# Nanobody variants against a bacterial YcfA-like protein

Target, a bacterial YcfA-like protein: MWYYNFVTKRQKRLEKVRNNPKNVRFEELDQLLLEFGFKRRQPRSGSSHFIYIRGQLRLTIPMNRPHLREVYVKSVVKLLDEIENE

Starting nanobody, numbered sequentially along the chain: QVQLQESGGGLVMTGGSLRLSCAVSGRTFNLQIVAWFRQAPGKEREFVSGMILVIETAYSADSVKDRFTISRDKTKNTVYLQMNSLKPEDTAVYYCAAALVWPFYDDIKPEDFDYWGQGTQVTVSS

Predicted complex (target, then binder):
């Protein structure tokens, strides 16, 4: 039950982000990456960026408000689509 | 552990074209992005164009996005920068750089990159 609900919730979040990439907050992308199995690491020396790691993949997300850049969000969605199709 | 070697720089007339090459060697499987930066005399090093290797997505600075194209040849492990419609303002030392962590795009800085080439001079004359 919870495995099925987890996959459905993750897919709904991915579709929400894909459909509205201009209006994505840090918290939304953070949650999505965690749901895809990325591990979040604290930045060194008080940096305003978190590092996300999954296998060989490493990327950063700034703790920006109100929104993340559209081009970055679209690139992350493309990455997540490739992970989903593995 | 990663070496970057640029080539293809030189002197070119305004309106001309050049293709820069960056040969990437060593332990390359962990690289997330390869990018070009440039530094004109008296200026800070600035981002020009980059490619996210796993998704083969290219990004360029607004000042060059209509004229410069980044591409990759996986078989040669080489990244190219095709520079068209060159202007005197493009005169700079061009650097190839690579990073182990995918940086945030709206603030791509030299400090985000782990490996650097020695640079190649591009001079655009009137």
């Amino acid at each position: 039950m919870w495995y099925y609900n987890f996959v459905t919730k993750r897919q709904k979040r991915l579709e929400k982000v894909r459909n509205n990439p201009k209006n994505v907050r840090f918290e939304e992308l953070d949650q999505l990456l965690l749901e895809f199995g990325f591990k979040r690491r604290q930045p060194r020396s008080g940096s305003s960026h978190f590092i996300y790691i999954r296998g060989q993949l490493r990327l950063t997300i700034p703790m920006n408000r109100p929104h993340l850049r559209e081009v970055y969000v679209k690139s992350v969605v493309k990455l997540l689509d490739e992970i989903e199709n593995e | 552990q990663v070496q970057l070697q640029e080539s293809g720089g030189g002197l070119v007339m305004t309106g001309g074209s050049l293709r820069l090459s960056c040969a990437v060697s060593g332990r390359t499987f962990n690289l997330q992005i390869v990018a070009w930066f440039r530094q004109a005399p008296g200026k800070e090093r600035e981002f020009v164009s980059g490619m996210i290797l796993v998704i083969e997505t290219a990004y360029s600075a607004d000042s060059v996005k209509d004229r410069f194209t980044i591409s990759r040849d996986k078989t040669k492990n080489t990244v190219y920068l095709q520079m068209n419609s060159l202007k005197p303002e493009d005169t700079a030392v061009y650097y190839c750089a690579a990073a182990l962590v995918w940086p945030f795009y709206d603030d791509i800085k030299p400090e985000d990159f782990d490996y650097w080439g020695q640079g190649t001079q591009v001079t655009v004359s009137s």

All structures and outcomes here came from computational prediction, and none was measured in an experiment.

## 1. Position 105

Asparagine in place of the nanobody's Tyr105, in CDR3, was predicted to impair binding severely. The tyrosine had rested against Val71 in a target helix, whereas the variant could not be placed reliably on the target. A small polar amide was probably a poor substitute for the ring's broad surface. The starting design remained the running best.

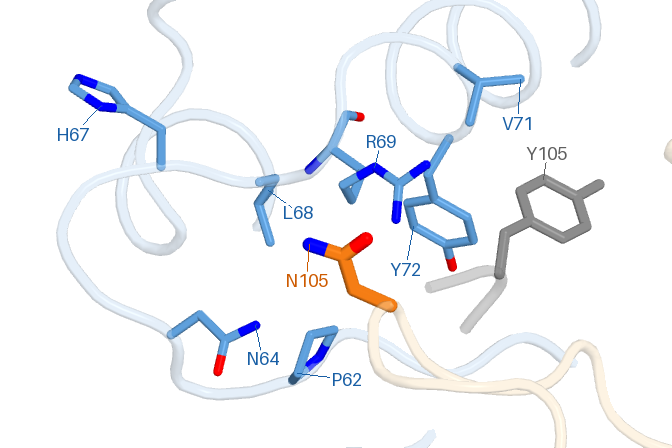
Asparagine in place of Tyr105, overlaid on the earlier pose near target Pro62, Val71 and Tyr72, with the old side chain gray, the new one orange and target residues blue. Each close-up shows one of several predicted models, with close polar atoms joined by dashes; the discussion ignores those that don't recur across predictions.

## 2. Position 30

Serine in place of Asn30, in CDR1, left predicted binding about the same. Both side chains only grazed the target's loop residue Gln56, so there seemed little to gain or lose. The replacement was not kept.

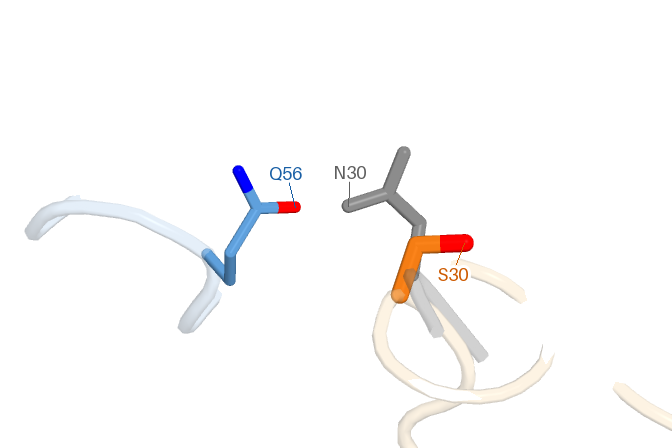
Serine in place of Asn30, beside target Gln56.

## 3. Positions 54 and 103

With arginine in place of Val54 in CDR2 and asparagine in place of Pro103 in CDR3, the modelled interaction got much stronger. Arginine preserved valine's contacts with target Leu57 and Leu79 and added salt bridges to target Glu82 and Glu86. Its long stem and charged tip suited a greasy patch bordered by acids. Position 103 stayed peripheral, while the nanobody's Tyr105 shifted from target Val71 to Thr60 and Pro62.

The salt bridges were the likelier source of the gain, though this variant did not separate the replacements. Both entered the running best.

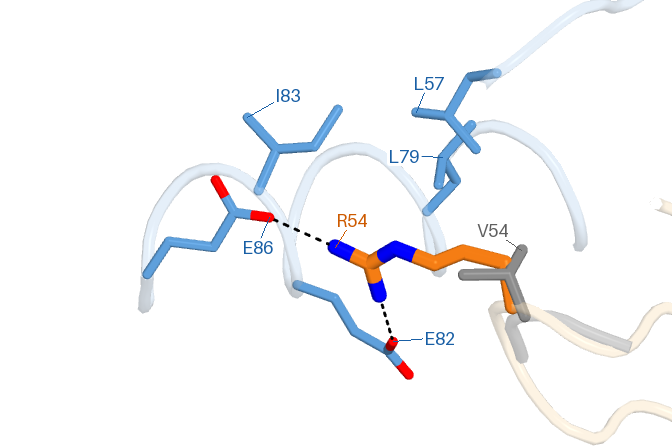
Arginine in place of Val54, with target Leu57, Leu79, Glu82 and Glu86.

## 4. Positions 30 and 102

Serine in place of Asn30, together with phenylalanine in place of Trp102 in CDR3, came out far behind in the prediction. The tryptophan had formed a backbone hydrogen bond with target Arg58 and lain against target Leu59, Tyr72, Ser75, Val76 and Leu79, spanning strand and helix. The variant had no dependable binding pose. Since Ser30 alone had been neutral earlier, the smaller ring at 102 was the likely cause. Neither replacement was kept.

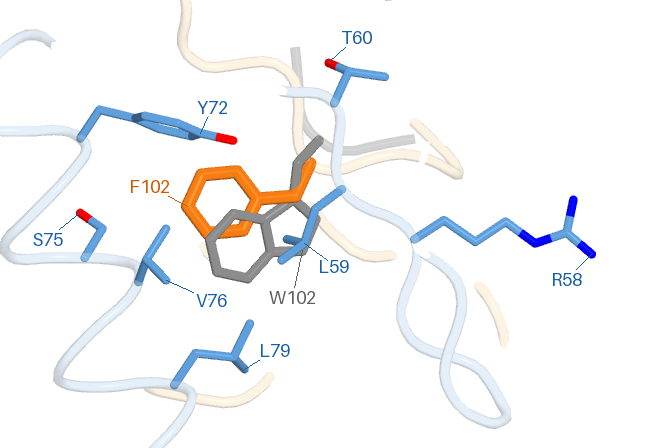
Phenylalanine in place of Trp102, among target Arg58, Leu59, Tyr72, Ser75, Val76 and Leu79.

## 5. Positions 52 and 55

Valine in place of Ile52 and lysine in place of Ile55, both in CDR2, were expected to reduce affinity sharply. Ile52 had only brushed target Ser75, but Ile55 had covered Ser75, Lys78, Leu79 and Glu82 on the target helix, with a backbone hydrogen bond to Lys78. The variant's position was uncertain. A positive charge beside target Lys78 may have been unfavorable, although the valine could also have contributed. Both were dropped.

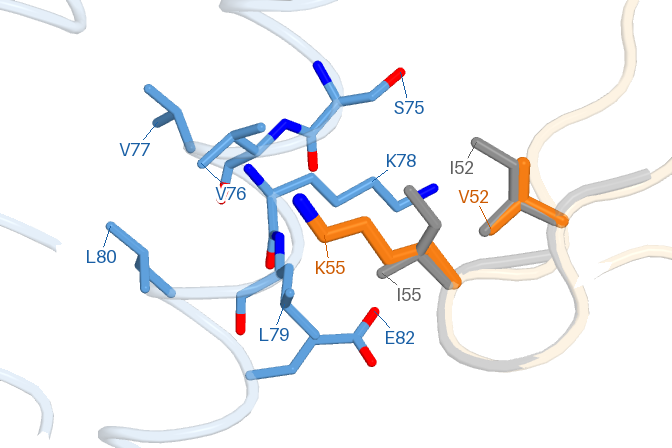
Lysine in place of Ile55 and valine in place of Ile52, overlaid on the earlier pose near target Ser75, Lys78, Leu79 and Glu82.

## 6. Position 104

Predicted binding was far weaker with lysine in place of Phe104, in CDR3. The phenylalanine had made only slight contact with target Arg69 and Tyr72, yet the variant found no convincing pose. Those contacts did not explain so large a loss; perhaps the ring supported the loop's shape, or the added charge suited this arginine-bearing surface poorly. Phe104 was retained.

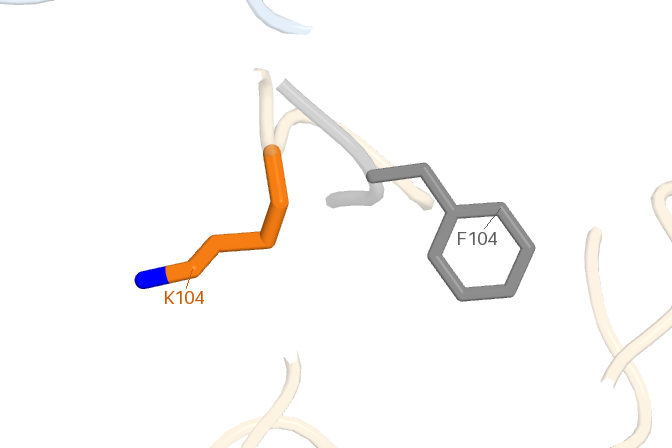
Lysine in place of Phe104, overlaid on the earlier pose, with no target residue close enough to draw.

## 7. Position 52

Leucine in place of Ile52 was predicted to impair binding. Either isomer only skimmed target Ser75. Elsewhere, the nanobody's Asn103 gained a hydrogen bond to target Thr60, and its Tyr105 lost contact with target Tyr72. The different branching may have disturbed CDR3 indirectly. The running best was unchanged.

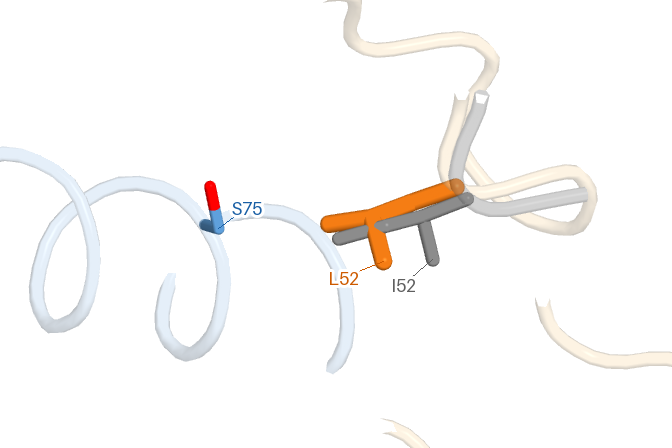
Leucine in place of Ile52, near target Ser75.

## 8. Positions 57 and 100

The modelled interaction got much weaker with alanine in place of Thr57 in CDR2 and tyrosine in place of Leu100 in CDR3. Threonine had lightly touched target Ser75 and Lys78, and alanine reached only Ser75. Position 100 grazed target Arg58 before and after. These small differences did not account for the outcome, and neither replacement could be singled out. Both were discarded.

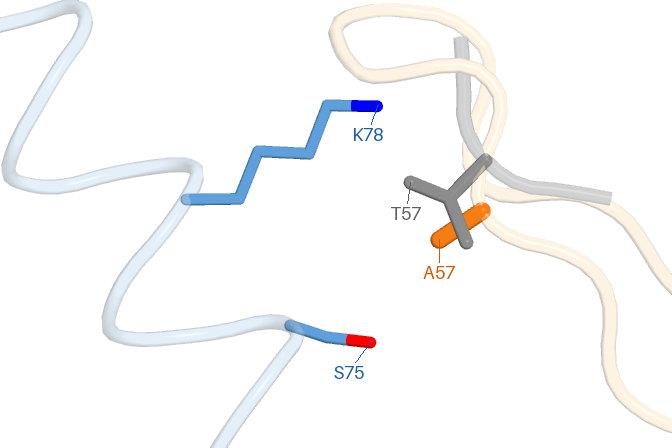
Alanine in place of Thr57, near target Ser75 and Lys78.

## 9. Position 54

Valine in place of Arg54, restoring the starting residue, was expected to reduce affinity greatly. Valine could not form the arginine's salt bridges with target Glu82 and Glu86, and the variant lacked a reliable pose. Asn103 was still present, so this comparison isolated the arginine and supported it as the main source of the gain in variant 3. Arg54 stayed.

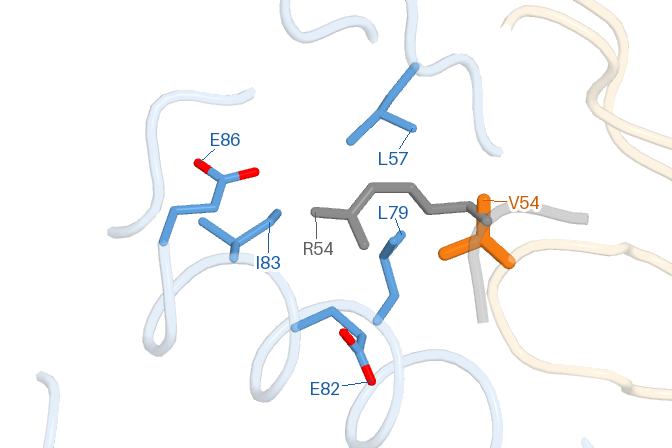
Valine in place of Arg54, with target Leu57, Leu79, Glu82 and Glu86.

## 10. Positions 52 and 55

Phenylalanine in place of Ile52 and valine in place of Ile55 came out ahead in the prediction. Where isoleucine had hardly reached target Ser75, Phe52 lay against both Ser75 and Tyr72. Val55 gave up target Glu82 but kept the other helix contacts, including the backbone hydrogen bond to Lys78. The nanobody's Thr57 gained a hydrogen bond to target Ser75, while CDR1 loosened from target Gln56.

The larger ring plausibly filled space along the helix, but the credit belonged to the pair. This variant became the running best.

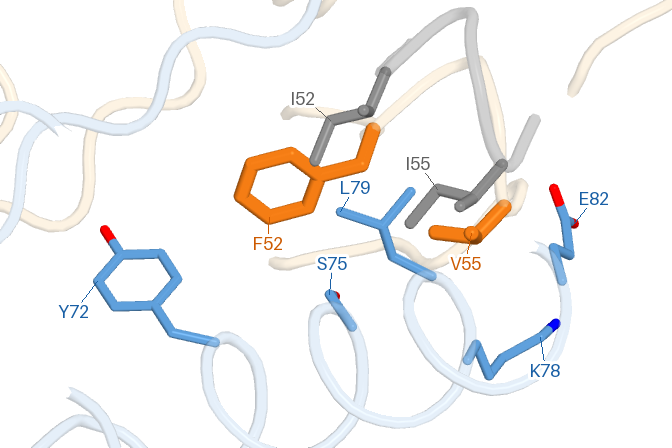
Phenylalanine in place of Ile52 and valine in place of Ile55, against target Tyr72, Ser75, Lys78 and Leu79.

## 11. Positions 30 and 106

Glycine in place of Asn30 and phenylalanine in place of Asp106, in CDR3, were predicted to impair binding heavily. Asn30 had been marginal, next to target Gln56, whereas Asp106 had formed a salt bridge with Arg65 in a target loop. No trustworthy pose emerged for the variant. Removing a negative charge beside that basic loop was a plausible cause, though glycine might also have made CDR1 too flexible. Neither was carried forward.

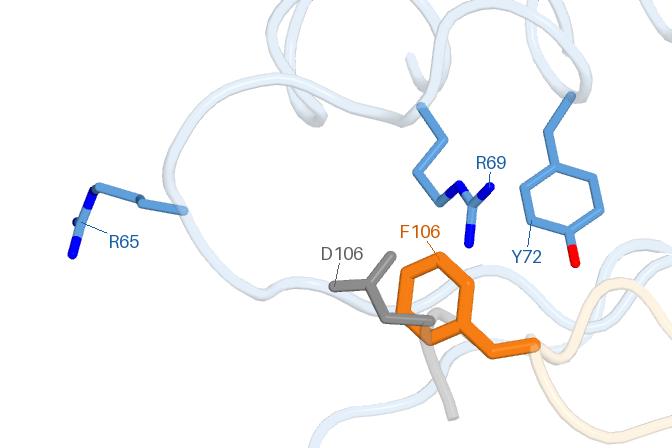
Phenylalanine in place of Asp106, near target Arg65, Arg69 and Tyr72.

## 12. Position 33

Threonine in place of Ile33, in CDR1, was expected to enhance affinity. Neither residue made steady contact with the target. However, the nanobody's Gln32 regained a hydrogen bond to the backbone of target Gln56, and its Tyr105 reached target His49, while its Val55 slipped off target Ser75. The benefit was presumably indirect, through the way the loops sat. Thr33 joined the running best.

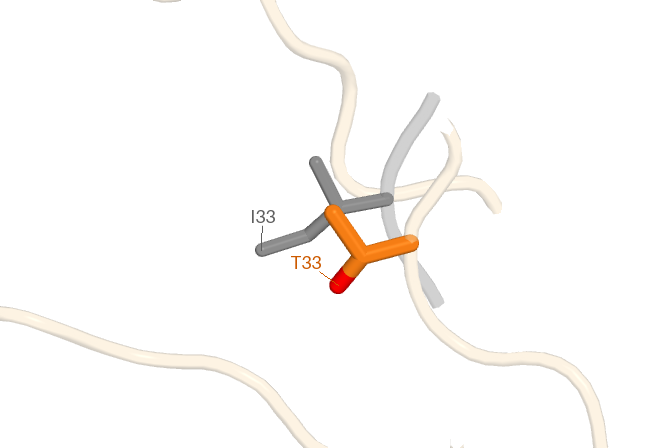
Threonine in place of Ile33, with no target residue near enough to show.

## 13. Positions 59 and 108

With serine in place of Tyr59 in CDR2 and valine in place of Ile108 in CDR3, predicted binding was much weaker. The tyrosine had covered target Val71 and Tyr72, but serine scarcely reached Val71. Position 108 lost its faint contact with target Tyr72. The nanobody's Phe104 also lost its contact with target Leu59 and a backbone hydrogen bond to target Thr60. Removing the ring at 59 seemed the larger change, although it was not tested alone. Both replacements were dropped.

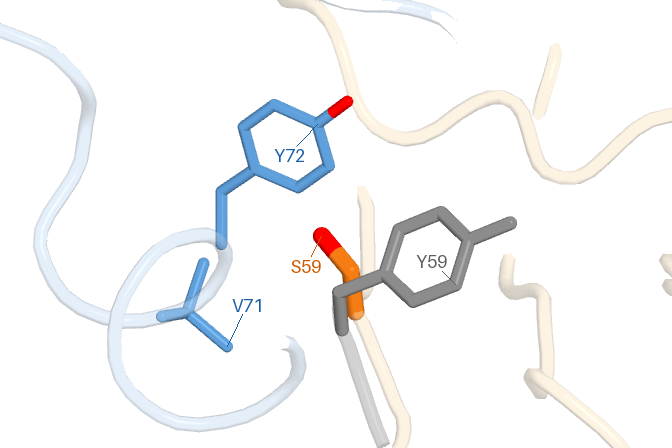
Serine in place of Tyr59, near target Val71 and Tyr72.

## 14. Positions 30 and 59

Methionine in place of Asn30 and histidine in place of Tyr59 fell far behind in the prediction. Position 30 still only brushed target Gln56. Histidine, like serine, lost target Tyr72 and kept just a slight touch on Val71, and the nanobody's Phe104 again withdrew from the target strand. The repeated pattern suggested that this end of the helix needed tyrosine's larger ring, though both tests included another replacement. The running best stood.

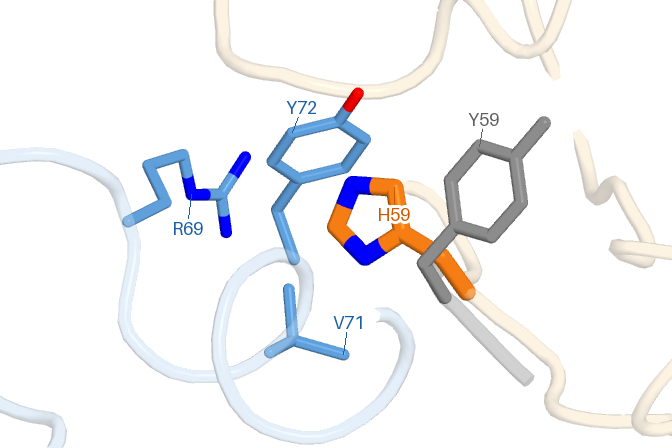
Histidine in place of Tyr59, near target Arg69, Val71 and Tyr72.

## 15. Positions 58 and 102

Valine in place of Ala58 in CDR2 and tyrosine in place of Trp102 made the modelled interaction far weaker. Position 58 remained at the fringe of target Val71. Tyr102 kept the backbone hydrogen bonds with target Arg58 and Thr60 and the contacts with Leu59 and Leu79, but lost Ser75. The nanobody's Tyr59 also came away from target Val71 and Tyr72.

As in variant 4, a single ring may have been too small at 102, but Val58 could equally have displaced its neighbor Tyr59. Neither was adopted.

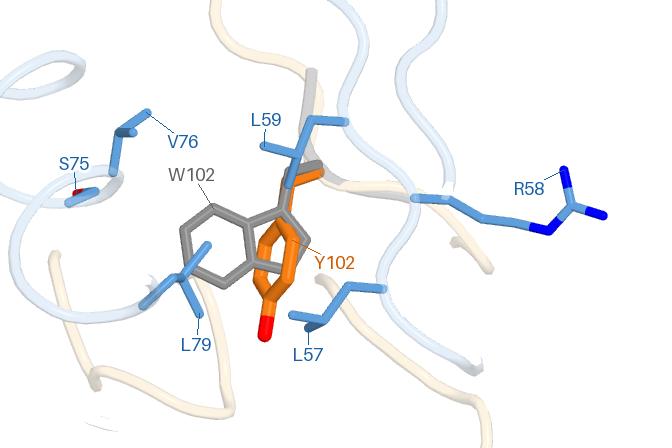
Tyrosine in place of Trp102, among target Arg58, Leu59, Ser75 and Leu79.

## 16. Position 108

Tryptophan in place of Ile108 was expected to reduce affinity. It formed a hydrogen bond to target Tyr72, which isoleucine had only grazed, but the nanobody's Tyr59 left Tyr72 and engaged target Arg69 instead. The bulky ring apparently cost more in existing packing than its new bond returned. Ile108 was kept.

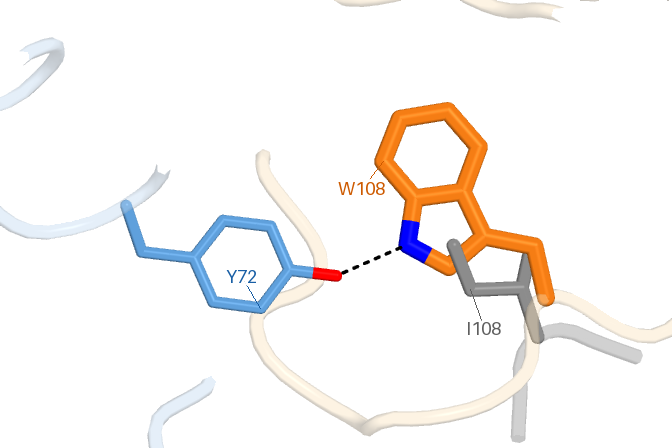
Tryptophan in place of Ile108, beside target Tyr72.

## 17. Position 57

Isoleucine in place of Thr57 made no appreciable difference to predicted binding. Threonine's hydrogen bond to target Ser75 disappeared, while isoleucine lay against both Ser75 and Lys78. The added nonpolar contact may have offset the lost bond. The running best kept Thr57.

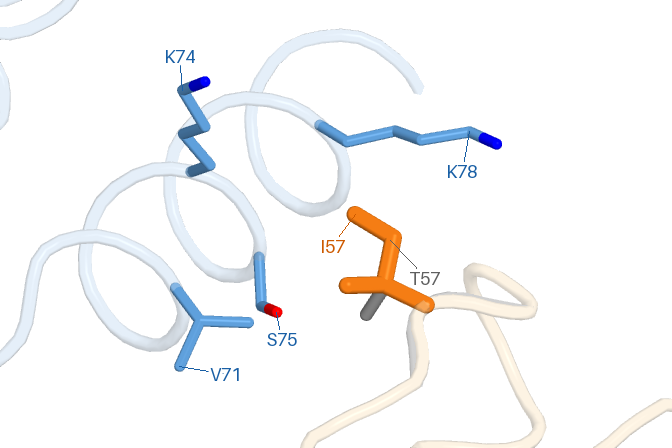
Isoleucine in place of Thr57, near target Val71, Lys74, Ser75 and Lys78.

## 18. Position 106

Glutamate in place of Asp106 came out level in the prediction. The salt bridge with target Arg65 gave way to packing against Arg65 and Arg69. That particular bridge therefore seemed dispensable, at least while a negative charge remained near the arginines. Asp106 stayed.

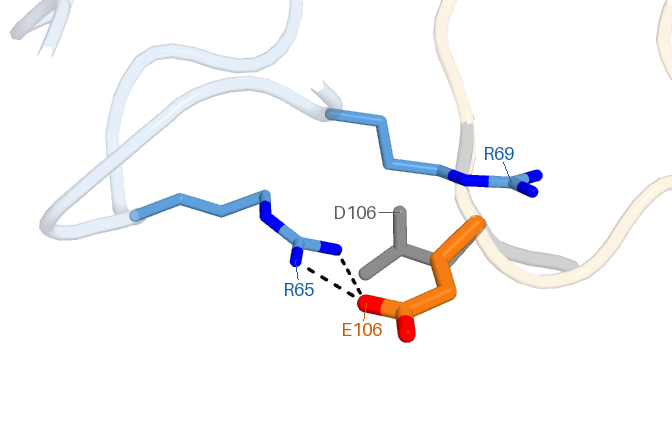
Glutamate in place of Asp106, with target Arg65 and Arg69.

## 19. Positions 52 and 103

Predicted binding was weaker with isoleucine in place of Phe52 and arginine in place of Asn103. Isoleucine held target Tyr72 but lost Ser75, and arginine lacked even asparagine's slight contacts with target Thr60 and Tyr72. The nanobody's Tyr59 left target Val71 and Tyr72, and its Trp102 lost the backbone hydrogen bond with target Thr60. This fitted a useful role for Phe52 without isolating it. Neither replacement was kept.

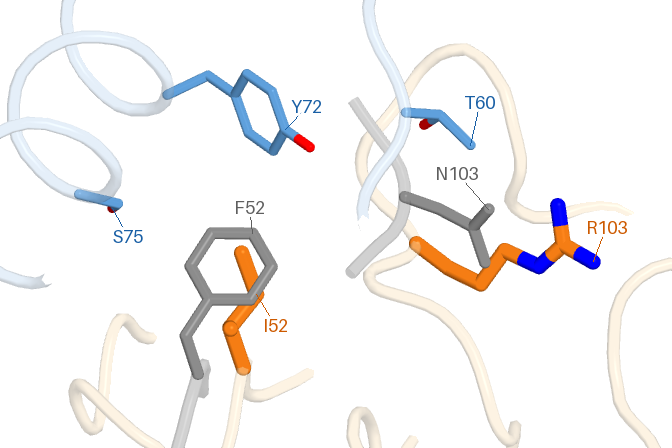
Isoleucine in place of Phe52 and arginine in place of Asn103, near target Thr60, Tyr72 and Ser75.

## The best design and what the target favored

Variant 12 was the best overall, with a confidently modelled interface and much stronger predicted binding than the starting design. It carried Thr33, Phe52, Arg54, Val55 and Asn103.

Its sequence: QVQLQESGGGLVMTGGSLRLSCAVSGRTFNLQTVAWFRQAPGKEREFVSGMFLRVETAYSADSVKDRFTISRDKTKNTVYLQMNSLKPEDTAVYYCAAALVWNFYDDIKPEDFDYWGQGTQVTVSS

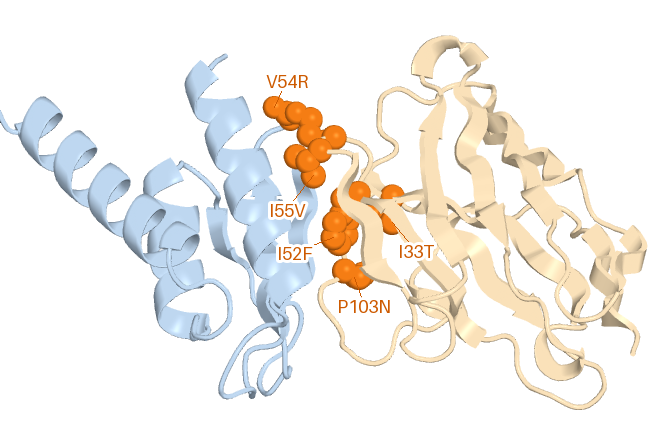
The whole final complex, with the target pale blue, the nanobody pale orange and side chains that differ from the start as orange spheres.

The predictions favored an aromatic CDR3 lying along the target's strand. The nanobody's Trp102 and Phe104 paired their backbones with that strand at Arg58 and Thr60, and their rings covered nonpolar surface between strand and helix, including target Leu59, Ile61, Val76 and Leu79. The nanobody's Tyr105 extended the interface to target His49 and Pro62.

Along the target helix, the predictions favored large rings at nanobody positions 52 and 59, a branched nonpolar residue at 55, and threonine or isoleucine at 57. Charge was best matched at the edges, with arginine at 54 for target Glu82 and Glu86, and either acid at 106 near target Arg65. Threonine at 33 helped without steady target contact.

The clearest changes to avoid, in these predictions, were valine at 54, lysine at 104 and asparagine at 105, followed by leucine at 52 and tryptophan at 108. Smaller side chains at 59 or 102, lysine at 55 and phenylalanine at 106 also looked unfavorable, though each was tested only alongside another replacement.